Designing a minibinder against ribosomal protein uS7

A tryptophan ends the chain of small ribosomal subunit protein uS7 from Akkermansia muciniphila, and together with two nearby phenylalanines it formed an aromatic patch in the site covered by a 64-residue minibinder. Every structure and binding outcome described here was computed, and nothing was measured.

Target sequence: MARRKRVYRKIERRDPRYDSALVGKLISKVMLDGKRSLAERIVYAAIDMANEGTDSIDPLEVITRAIENAKPRVEVKSRRVGGATYQVPLEVDPARSESLAMRWIVNYARNRKGVPMHKALANEIKEAANNQGSSVRKRDDVHKMAQANRAFAHFRW

Starting binder: GESLEGLSPEERRRRMRIRMIDRMARRLGGPPDSIDHFISILRETNSATVEMFYRIFVAKARAQ

Computed backbone of the complex, before any changes:
């Protein structure tokens, strides 16, 4: 029986407006039901709104800082040892940390009630760029869980 | 570990769980300085993390 293909492209699709791999990846995270044109409109509107009131020459500075701030450096992975489940702290590689940051930004924006997605996303981006908001708090929670598991591992039973 | 007054039910449970973990860790014979350090970190974690450790310590206590 032939094995099903699971090959992803090495290079993420760049976006048509900024010619940016980063923005292209964010569009892919926002996209639902294959509706890429809609996801593009949402992301571009969110970037425009997040840039309101900034003096930056680089239109991607705010979104880049938001994603960078939301990246975890360490996370835990569940391991079963001797019938018990433990959480093992692991460094997060760059590709995964970027993916997690984008996922958190998109998911927290999507879960805001009573707010259009482009506005919710802009707000999450602006907060994360200022090292605040739900995505940054999620990063902090992940880091604190890793810290707790590191401290627990030093117990000498 | 002061008053629980005015805390949400979730926050009250989280703090109670941390107190129980502290007690179990000392009964299991962990070094006091290591326990104090671990508890100080747990106070800064979320309820899900605290609950996970609570279950670990309950399991260890039952294995005695």
């Amino acid at each position: 029986m032939a094995r099903r293909k699971r090959v992803y492209r090495k290079i993420e699709r760049r976006d048509p407006r900024y010619d940016s791999a980063l923005v292209g990846k964010l569009i892919s995270k926002v996209m639902l039901d294959g509706k890429r044109s809609l996801a593009e409109r949402i992301v571009y509107a969110a970037i425009d709104m997040a840039n309101e009131g900034t003096d930056s020459i680089d239109p991607l500075e705010v979104i880049t800082r938001a994603i960078e701030n939301a990246k975890p450096r360490v996370e835990v992975k569940s391991r079963r040892v001797g019938g018990a489940t433990y959480q093992v702290p692991l460094e997060v590689d760059p590709a995964r940390s970027e993916s997690l940051a984008m996922r958190w930004i998109v998911n927290y924006a999507r879960n805001r009630k009573g707010v259009p997605m482009h506005k919710a996303l802009a707000n999450e981006i602006k907060e994360a760029a200022n090292n605040q908001g739900s995505s940054v708090r999620k990063r902090d929670d992940v880091h604190k869980m890793a810290q707790a598991n590191r401290a627990f591992a030093h117990f000498r039973w | 570990g002061e008053s629980l007054e005015g805390l949400s039910p979730e926050e009250r449970r989280r703090r109670m769980r941390i107190r129980m973990i502290d007690r179990m860790a000392r009964r299991l014979g962990g070094p006091p300085d290591s326990i104090d350090h671990f508890i100080s970190i747990l106070r800064e974690t979320n309820s899900a993390t605290v609950e996970m450790f609570y279950r670990i310590f309950v399991a260890k206590a039952r294995a005695q």

The starting binder lay along the target's last helix and the tail after it. Binder Phe38, Phe53, Ile56 and Phe57 gathered around target Phe152, while binder Leu28, Phe57 and Lys60 met target Trp157. Each candidate was made from the best design so far, called the reference, and compared with it.

The first candidate changed Phe38 to Asp in the binder's second helix and Ile56 to Val in its third. Phe38 had rested against target Ala148, Ala151, Phe152 and Phe155, and Ile56 against Phe152. After these mutations, the predicted affinity was much lower. No reliable bound arrangement emerged. A carboxylate in such a greasy patch was a likely cause, although the smaller valine may have contributed.

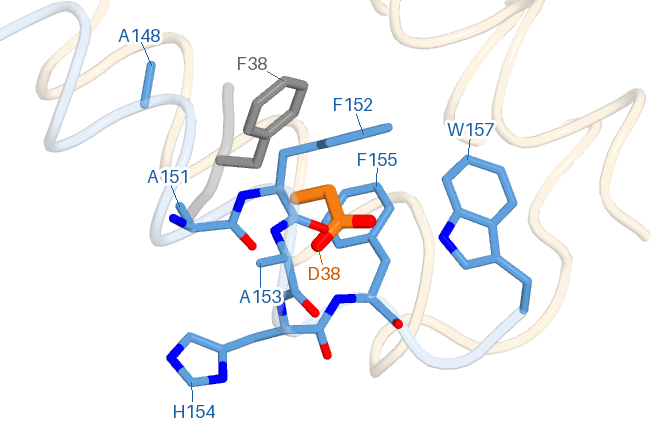
Binder Phe38 to Asp is overlaid on the reference pose, with the old side chain gray, the new one orange and target residues including Ala148, Phe152 and Phe155 blue. These views use one predicted model apiece and draw its polar contacts as dashes; the text counts only contacts that most of the models share.

The next candidate combined Leu42 to Val in the second helix with Phe53 to Ser in the third. Leu42 had only grazed target Ala148, whereas Phe53 had pressed against Ala148, Asn149 and Phe152. This variant was predicted to bind far less tightly than the reference. It could not be placed on the target with confidence. Losing the ring seemed the likelier reason, but neither mutation was tested alone.

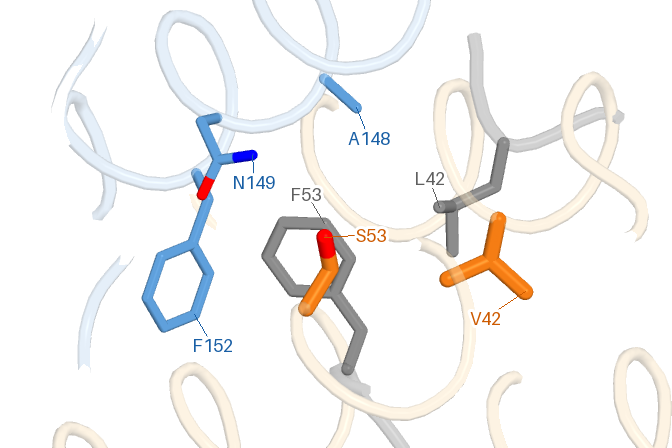
Binder Phe53 to Ser and Leu42 to Val are overlaid on the reference pose beside target Ala148, Asn149 and Phe152.

Pro31 to Glu altered the loop between the binder's first two helices, where the proline had made no lasting contact with the target. Modelled binding was much worse than that of the reference. The complex became uncertain, and the contacts offered no explanation. Proline restricts the backbone, so removing it may have loosened the loop without any compensation in this sequence.

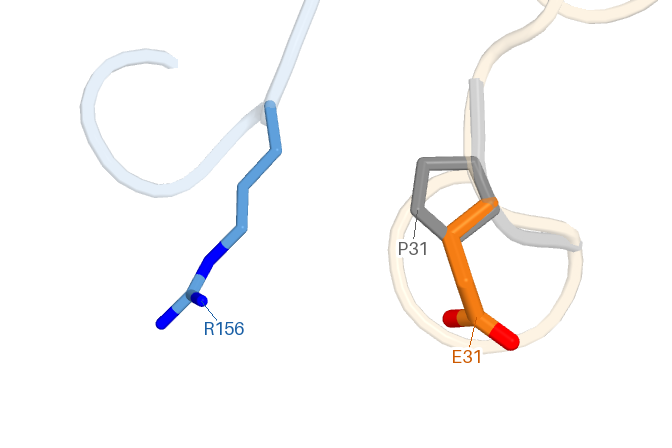
Binder Pro31 to Glu is overlaid on the reference pose near target Arg156.

Phe38 to His replaced the binder ring that lay against target Ala148, Ala151, Phe152 and Phe155. The change hurt predicted binding badly and left no dependable pose. Histidine is aromatic but smaller and much more polar, so this result, like the one with aspartate, suggested that the position needed hydrophobic bulk.

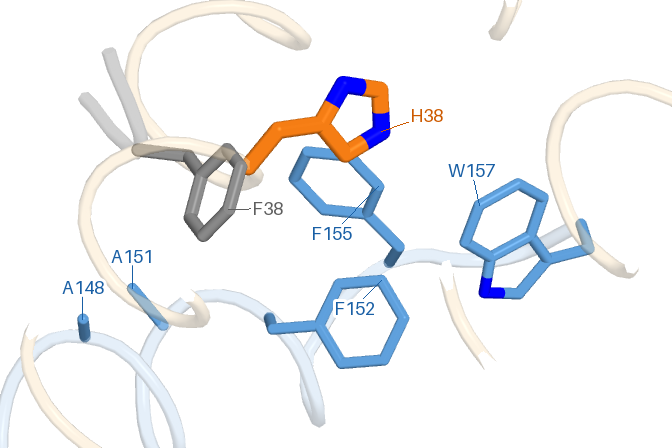
Binder Phe38 to His is overlaid on the reference pose among target Ala148, Ala151, Phe152 and Phe155.

Ser34 to Asp, in the second helix, came with Thr45 to Ala, in the loop after it. The serine had touched target Phe155 and the threonine target Lys144. Given these mutations, the variant was expected to surpass the reference in binding. Asp34 kept the Phe155 contact, Ala45 only brushed Lys144, and binder Glu44 gained a salt bridge to that lysine. The smaller alanine may have given the lysine room to pair, though this comparison could not separate the two mutations. Both were carried forward.

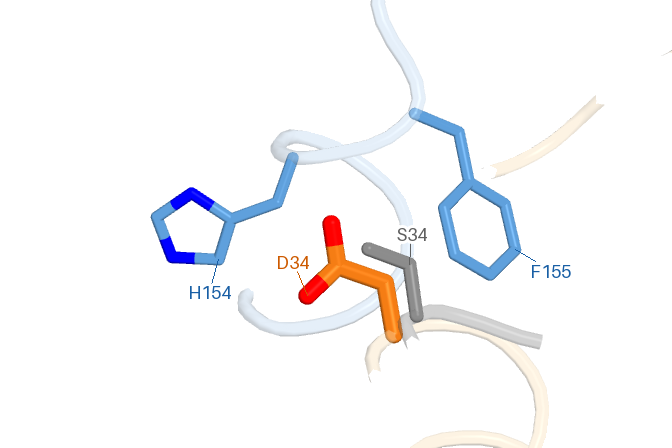
Binder Ser34 to Asp is shown beside target His154 and Phe155.

Ile41 to Val shortened a second-helix side chain that sat against target Gln147 and Ala148. After this mutation, the computed affinity was lower. Valine still reached both residues and binder His37 picked up target Ala151, but binder Phe38 lost Ala148 and the Glu44 salt bridge disappeared. Removing one carbon apparently shifted the surrounding packing, and Ile41 stayed.

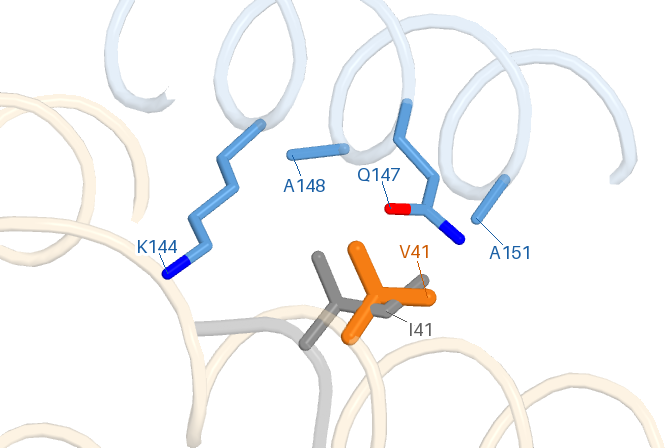
Binder Ile41 to Val is shown with target Lys144, Gln147, Ala148 and Ala151.

Phe53 to Leu and Ile56 to Glu were then tried together in the third helix. Both original residues had leaned on target Phe152, and Phe53 also on Ala148 and Asn149. The variant was predicted to bind much less tightly than the reference. There was no trustworthy pose to inspect. Shrinking one hydrophobic residue and charging another probably left Phe152 with a poor surface to lie on.

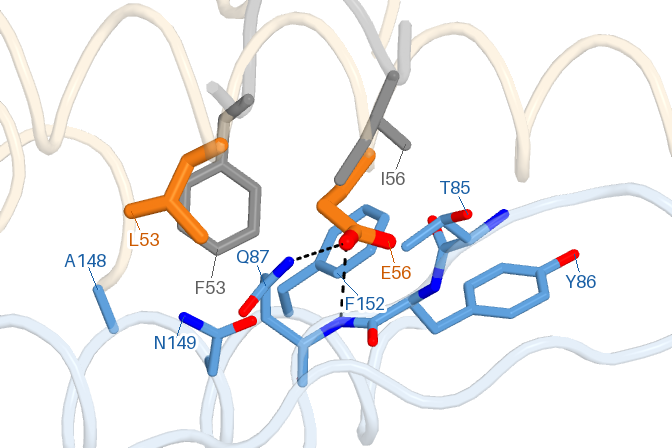
Binder Ile56 to Glu and Phe53 to Leu are shown with target Gln87, Ala148, Asn149 and Phe152.

Pro31 to Glu came up again, now in a binder carrying Asp34 and Ala45, where the proline had lightly touched target Trp157. Predicted binding was far better than that of the reference. Glu31 lay against target Arg156 and made a backbone-to-backbone hydrogen bond with it. Binder Asp34 gained both a salt bridge to that arginine and a hydrogen bond to its backbone.

Proline lacks an amide hydrogen, so replacing it can open up backbone pairing. A plausible reading of the two opposite results was that a freer loop paid off only when Asp34 was there to help hold the arginine. This candidate became the reference.

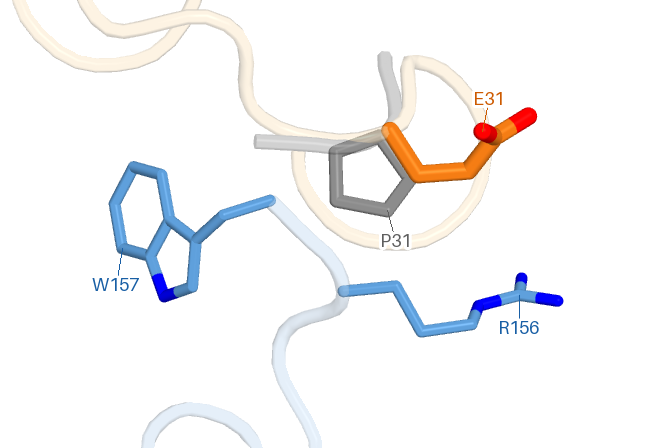
Binder Pro31 to Glu is shown next to target Arg156 and Trp157.

Another candidate paired Glu31 to Pro with Ser47 to Ala. Glu31 had been bonded to the backbone of target Arg156, while Ser47, in the third helix, had no regular target partner. The double change hurt modelled binding severely. Neither new residue held a contact, and binder Asp34 lost both links to Arg156. That pointed to positions 31 and 34 working together, without excluding a cost from Ala47.

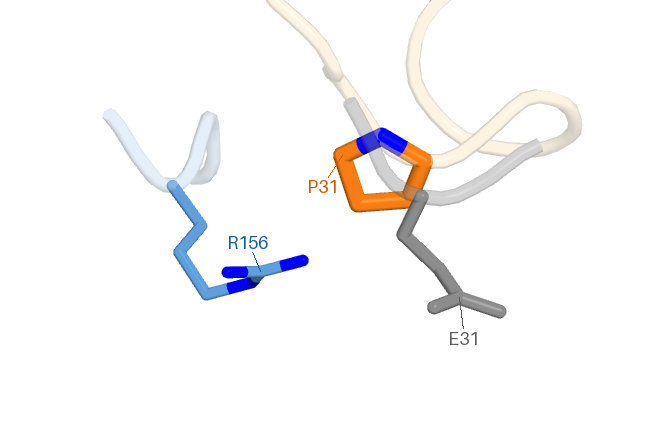
Binder Glu31 to Pro is shown beside target Arg156.

Ala45 to Thr restored the starting residue at a loop position where alanine had just skimmed target Lys144. Given this mutation, the variant was expected to fall far short of the reference in binding. Threonine made fuller contact with the lysine, but binder Asn46 lost its hydrogen bond and packing with target Asp141. The branched side chain may have pushed the loop out of position, trading a useful polar contact for a little extra surface.

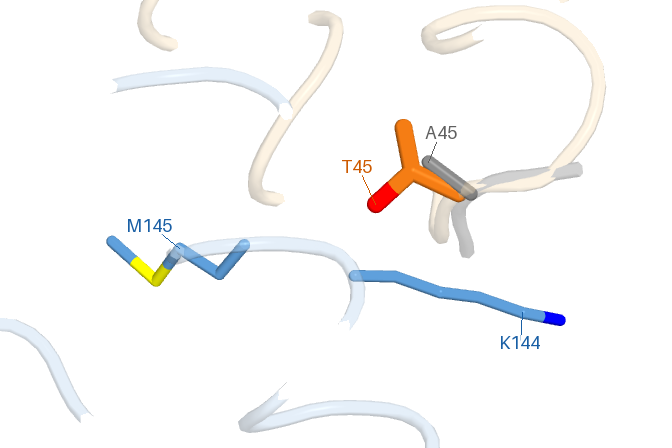
Binder Ala45 to Thr is shown with target Lys144 and Met145.

Gly30 to Ala, in the first loop, was combined with Ile41 to Val. The glycine had grazed target Arg156 and Trp157, and Ile41 now lay against target Lys144, Gln147 and Ala148. After both mutations, the predicted affinity was about the same. Ala30 settled against target Phe155 and Trp157, while Val41 no longer reached Lys144. Since valine alone had been unfavorable earlier, a gain and a loss may have cancelled. The reference was unchanged.

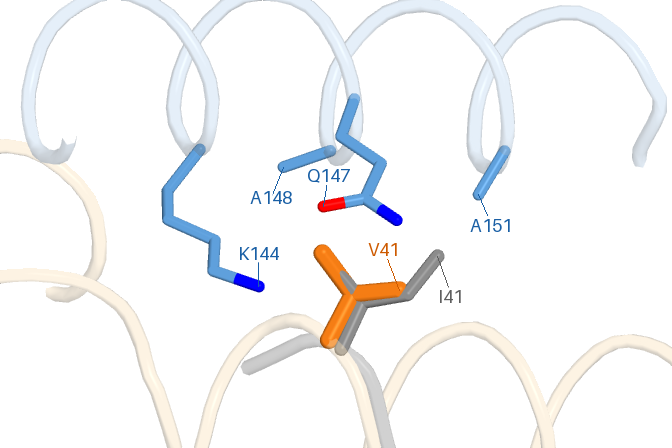
Binder Ile41 to Val is drawn against target Lys144, Gln147, Ala148 and Ala151.

Phe53 to Val and Lys60 to Phe both fell in the third helix. Phe53 had covered target Ala148, Asn149 and Phe152, and Lys60 had lain against target Trp157. This variant was expected to bind far less tightly than the reference. No convincing complex was found. Valine was probably too short to fill in for the ring, and phenylalanine may have fitted poorly where a flexible lysine had been, but the two effects could not be separated.

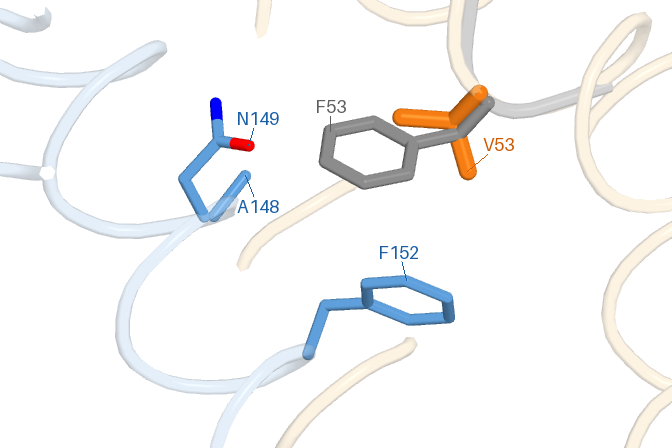
Binder Phe53 to Val is overlaid on the reference pose near target Ala148, Asn149 and Phe152.

Gly30 to Ala was next paired with Asp36 to Glu. The glycine had made only glancing contact with target Arg156 and Trp157, and Asp36, in the second helix, had no persistent contact. Computed binding was better than that of the reference. Ala30 again nestled against target Phe155 and Trp157, binder Ile35 lost Phe155, and Glu36 stayed off the interface. A methyl group against two aromatic rings was the visible candidate for the gain, although glutamate also favors helices more than aspartate does. Both mutations were kept.

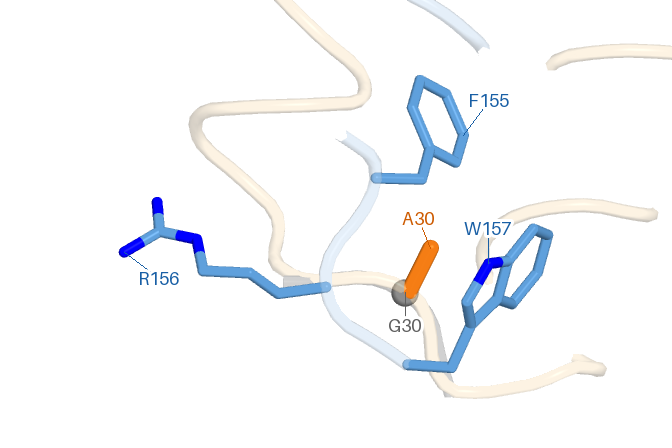
Binder Gly30 to Ala is shown with target Phe155, Arg156 and Trp157.

Glu31 to Pro was then tested alone, replacing the residue that lay against target Arg156 and paired with its backbone. The change hurt predicted binding. Proline still touched the arginine, but the backbone hydrogen bond was gone. This supported the idea that the bond mattered beyond mere contact, and Glu31 was retained.

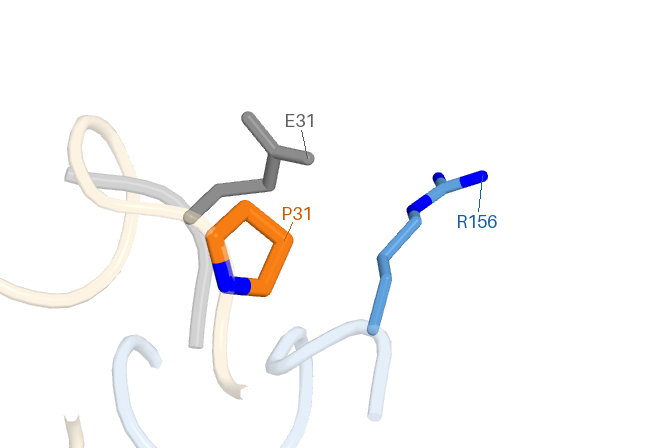
Binder Glu31 to Pro is drawn with target Arg156.

Ala45 to Thr was also tried with Ser47 to Ala. Ala45 had been in faint contact with target Lys144, and Ser47 had no steady partner. Given the pair, the variant was expected to fall short of the reference in binding. Thr45 pressed on Lys144 while binder Ile41 lost its hold on it. The direction matched threonine alone, again suggesting crowding, though the part played by Ala47 remained unclear.

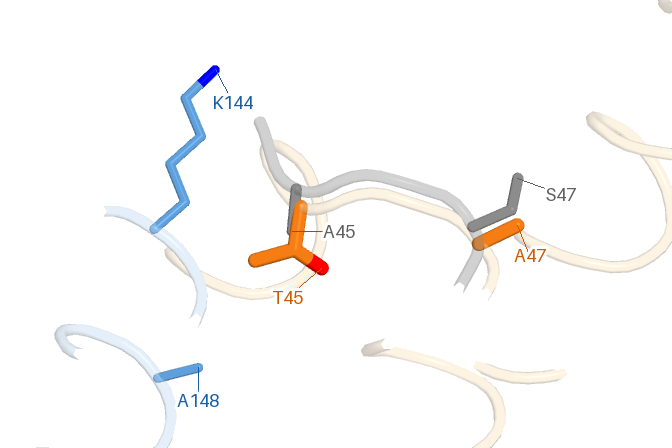
Binder Ala45 to Thr and Ser47 to Ala are shown with target Lys144 and Ala148.

Leu28 to Trp, in the first helix, came with Ala45 to Gln. The leucine had rested on target Trp157, and the alanine had scarcely reached target Lys144. After these mutations, the modelled affinity was much lower. Trp28 still met Trp157, and Gln45 reached target Lys144 and Ala148. Binder Ile41 and Glu44 both lost Lys144, and Phe38 shifted from target Ala148 to Ala151. Glutamine appeared to displace its neighbors, although the bulky tryptophan could have shared the blame.

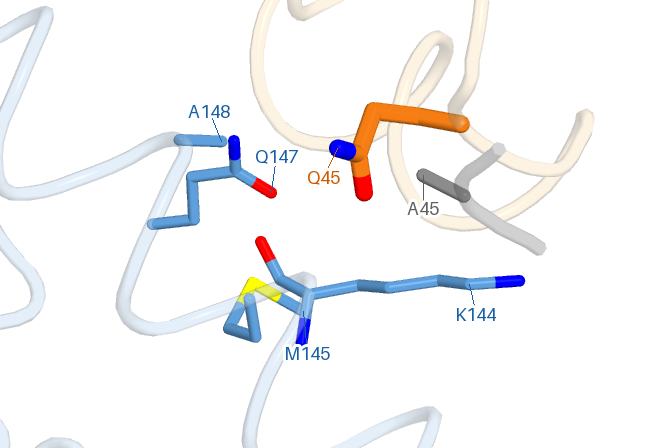
Binder Ala45 to Gln is shown among target Lys144, Met145, Gln147 and Ala148.

Glu31 to Leu was combined with Phe53 to Asp. Glu31 had paired with target Arg156, and Phe53 had sat on target Ala148, Asn149 and Phe152. The variant was predicted to bind much less tightly than the reference, and its position on the target could not be established. Leucine can still make backbone hydrogen bonds, so a charge in place of the ring was the stronger suspect.

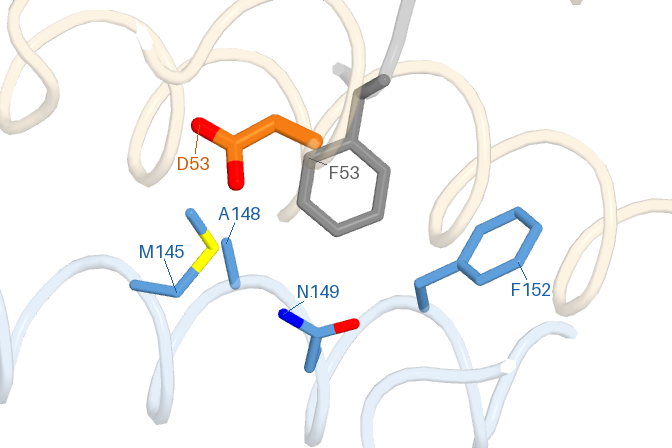
Binder Phe53 to Asp is overlaid on the reference pose beside target Met145, Ala148, Asn149 and Phe152.

The best design overall carried Gly30 to Ala, Pro31 to Glu, Ser34 to Asp, Asp36 to Glu and Thr45 to Ala. It was predicted to bind far better than the starting binder, with a confidently modelled interface.

Final binder: GESLEGLSPEERRRRMRIRMIDRMARRLGAEPDDIEHFISILREANSATVEMFYRIFVAKARAQ

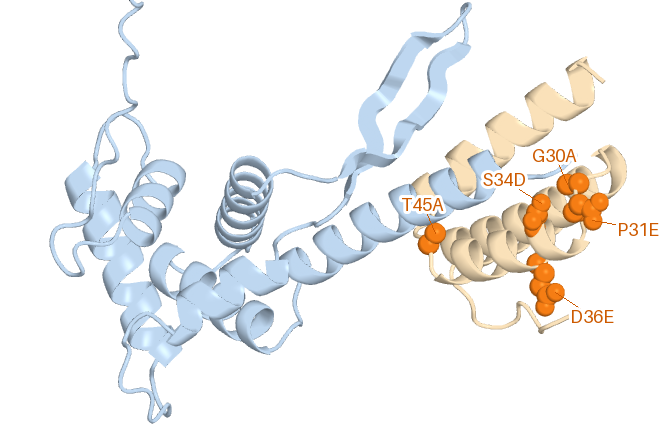
The whole final complex is shown with the target pale blue, the binder pale orange and the side chains that differ from the start as orange spheres.

Against this target, the predictions favored a hydrophobic center with polar contacts on either side. Binder Phe38 and Phe53 covered target Ala148 and Phe152, supported by Ile56 and Phe57. Every candidate that replaced Phe38 or Phe53 fared far worse, though only Phe38 was changed alone. Binder Leu28 and Lys60 flanked target Trp157, and binder Thr49 and Met52 lay on target Met145, but their individual contributions were not tested.

At the target's tail, the predictions favored Asp34 together with Glu31, offering Arg156 both a carboxylate and a backbone partner, and probably a small hydrophobic residue such as Ala30 against Phe155 and Trp157. Near target Lys144, they favored isoleucine at binder position 41 and a small alanine at 45, with Asn46 free to reach target Asp141. They disfavored small, polar or charged replacements in the aromatic center, larger residues at 45, and proline at 31 once Asp34 and Ala45 were in place.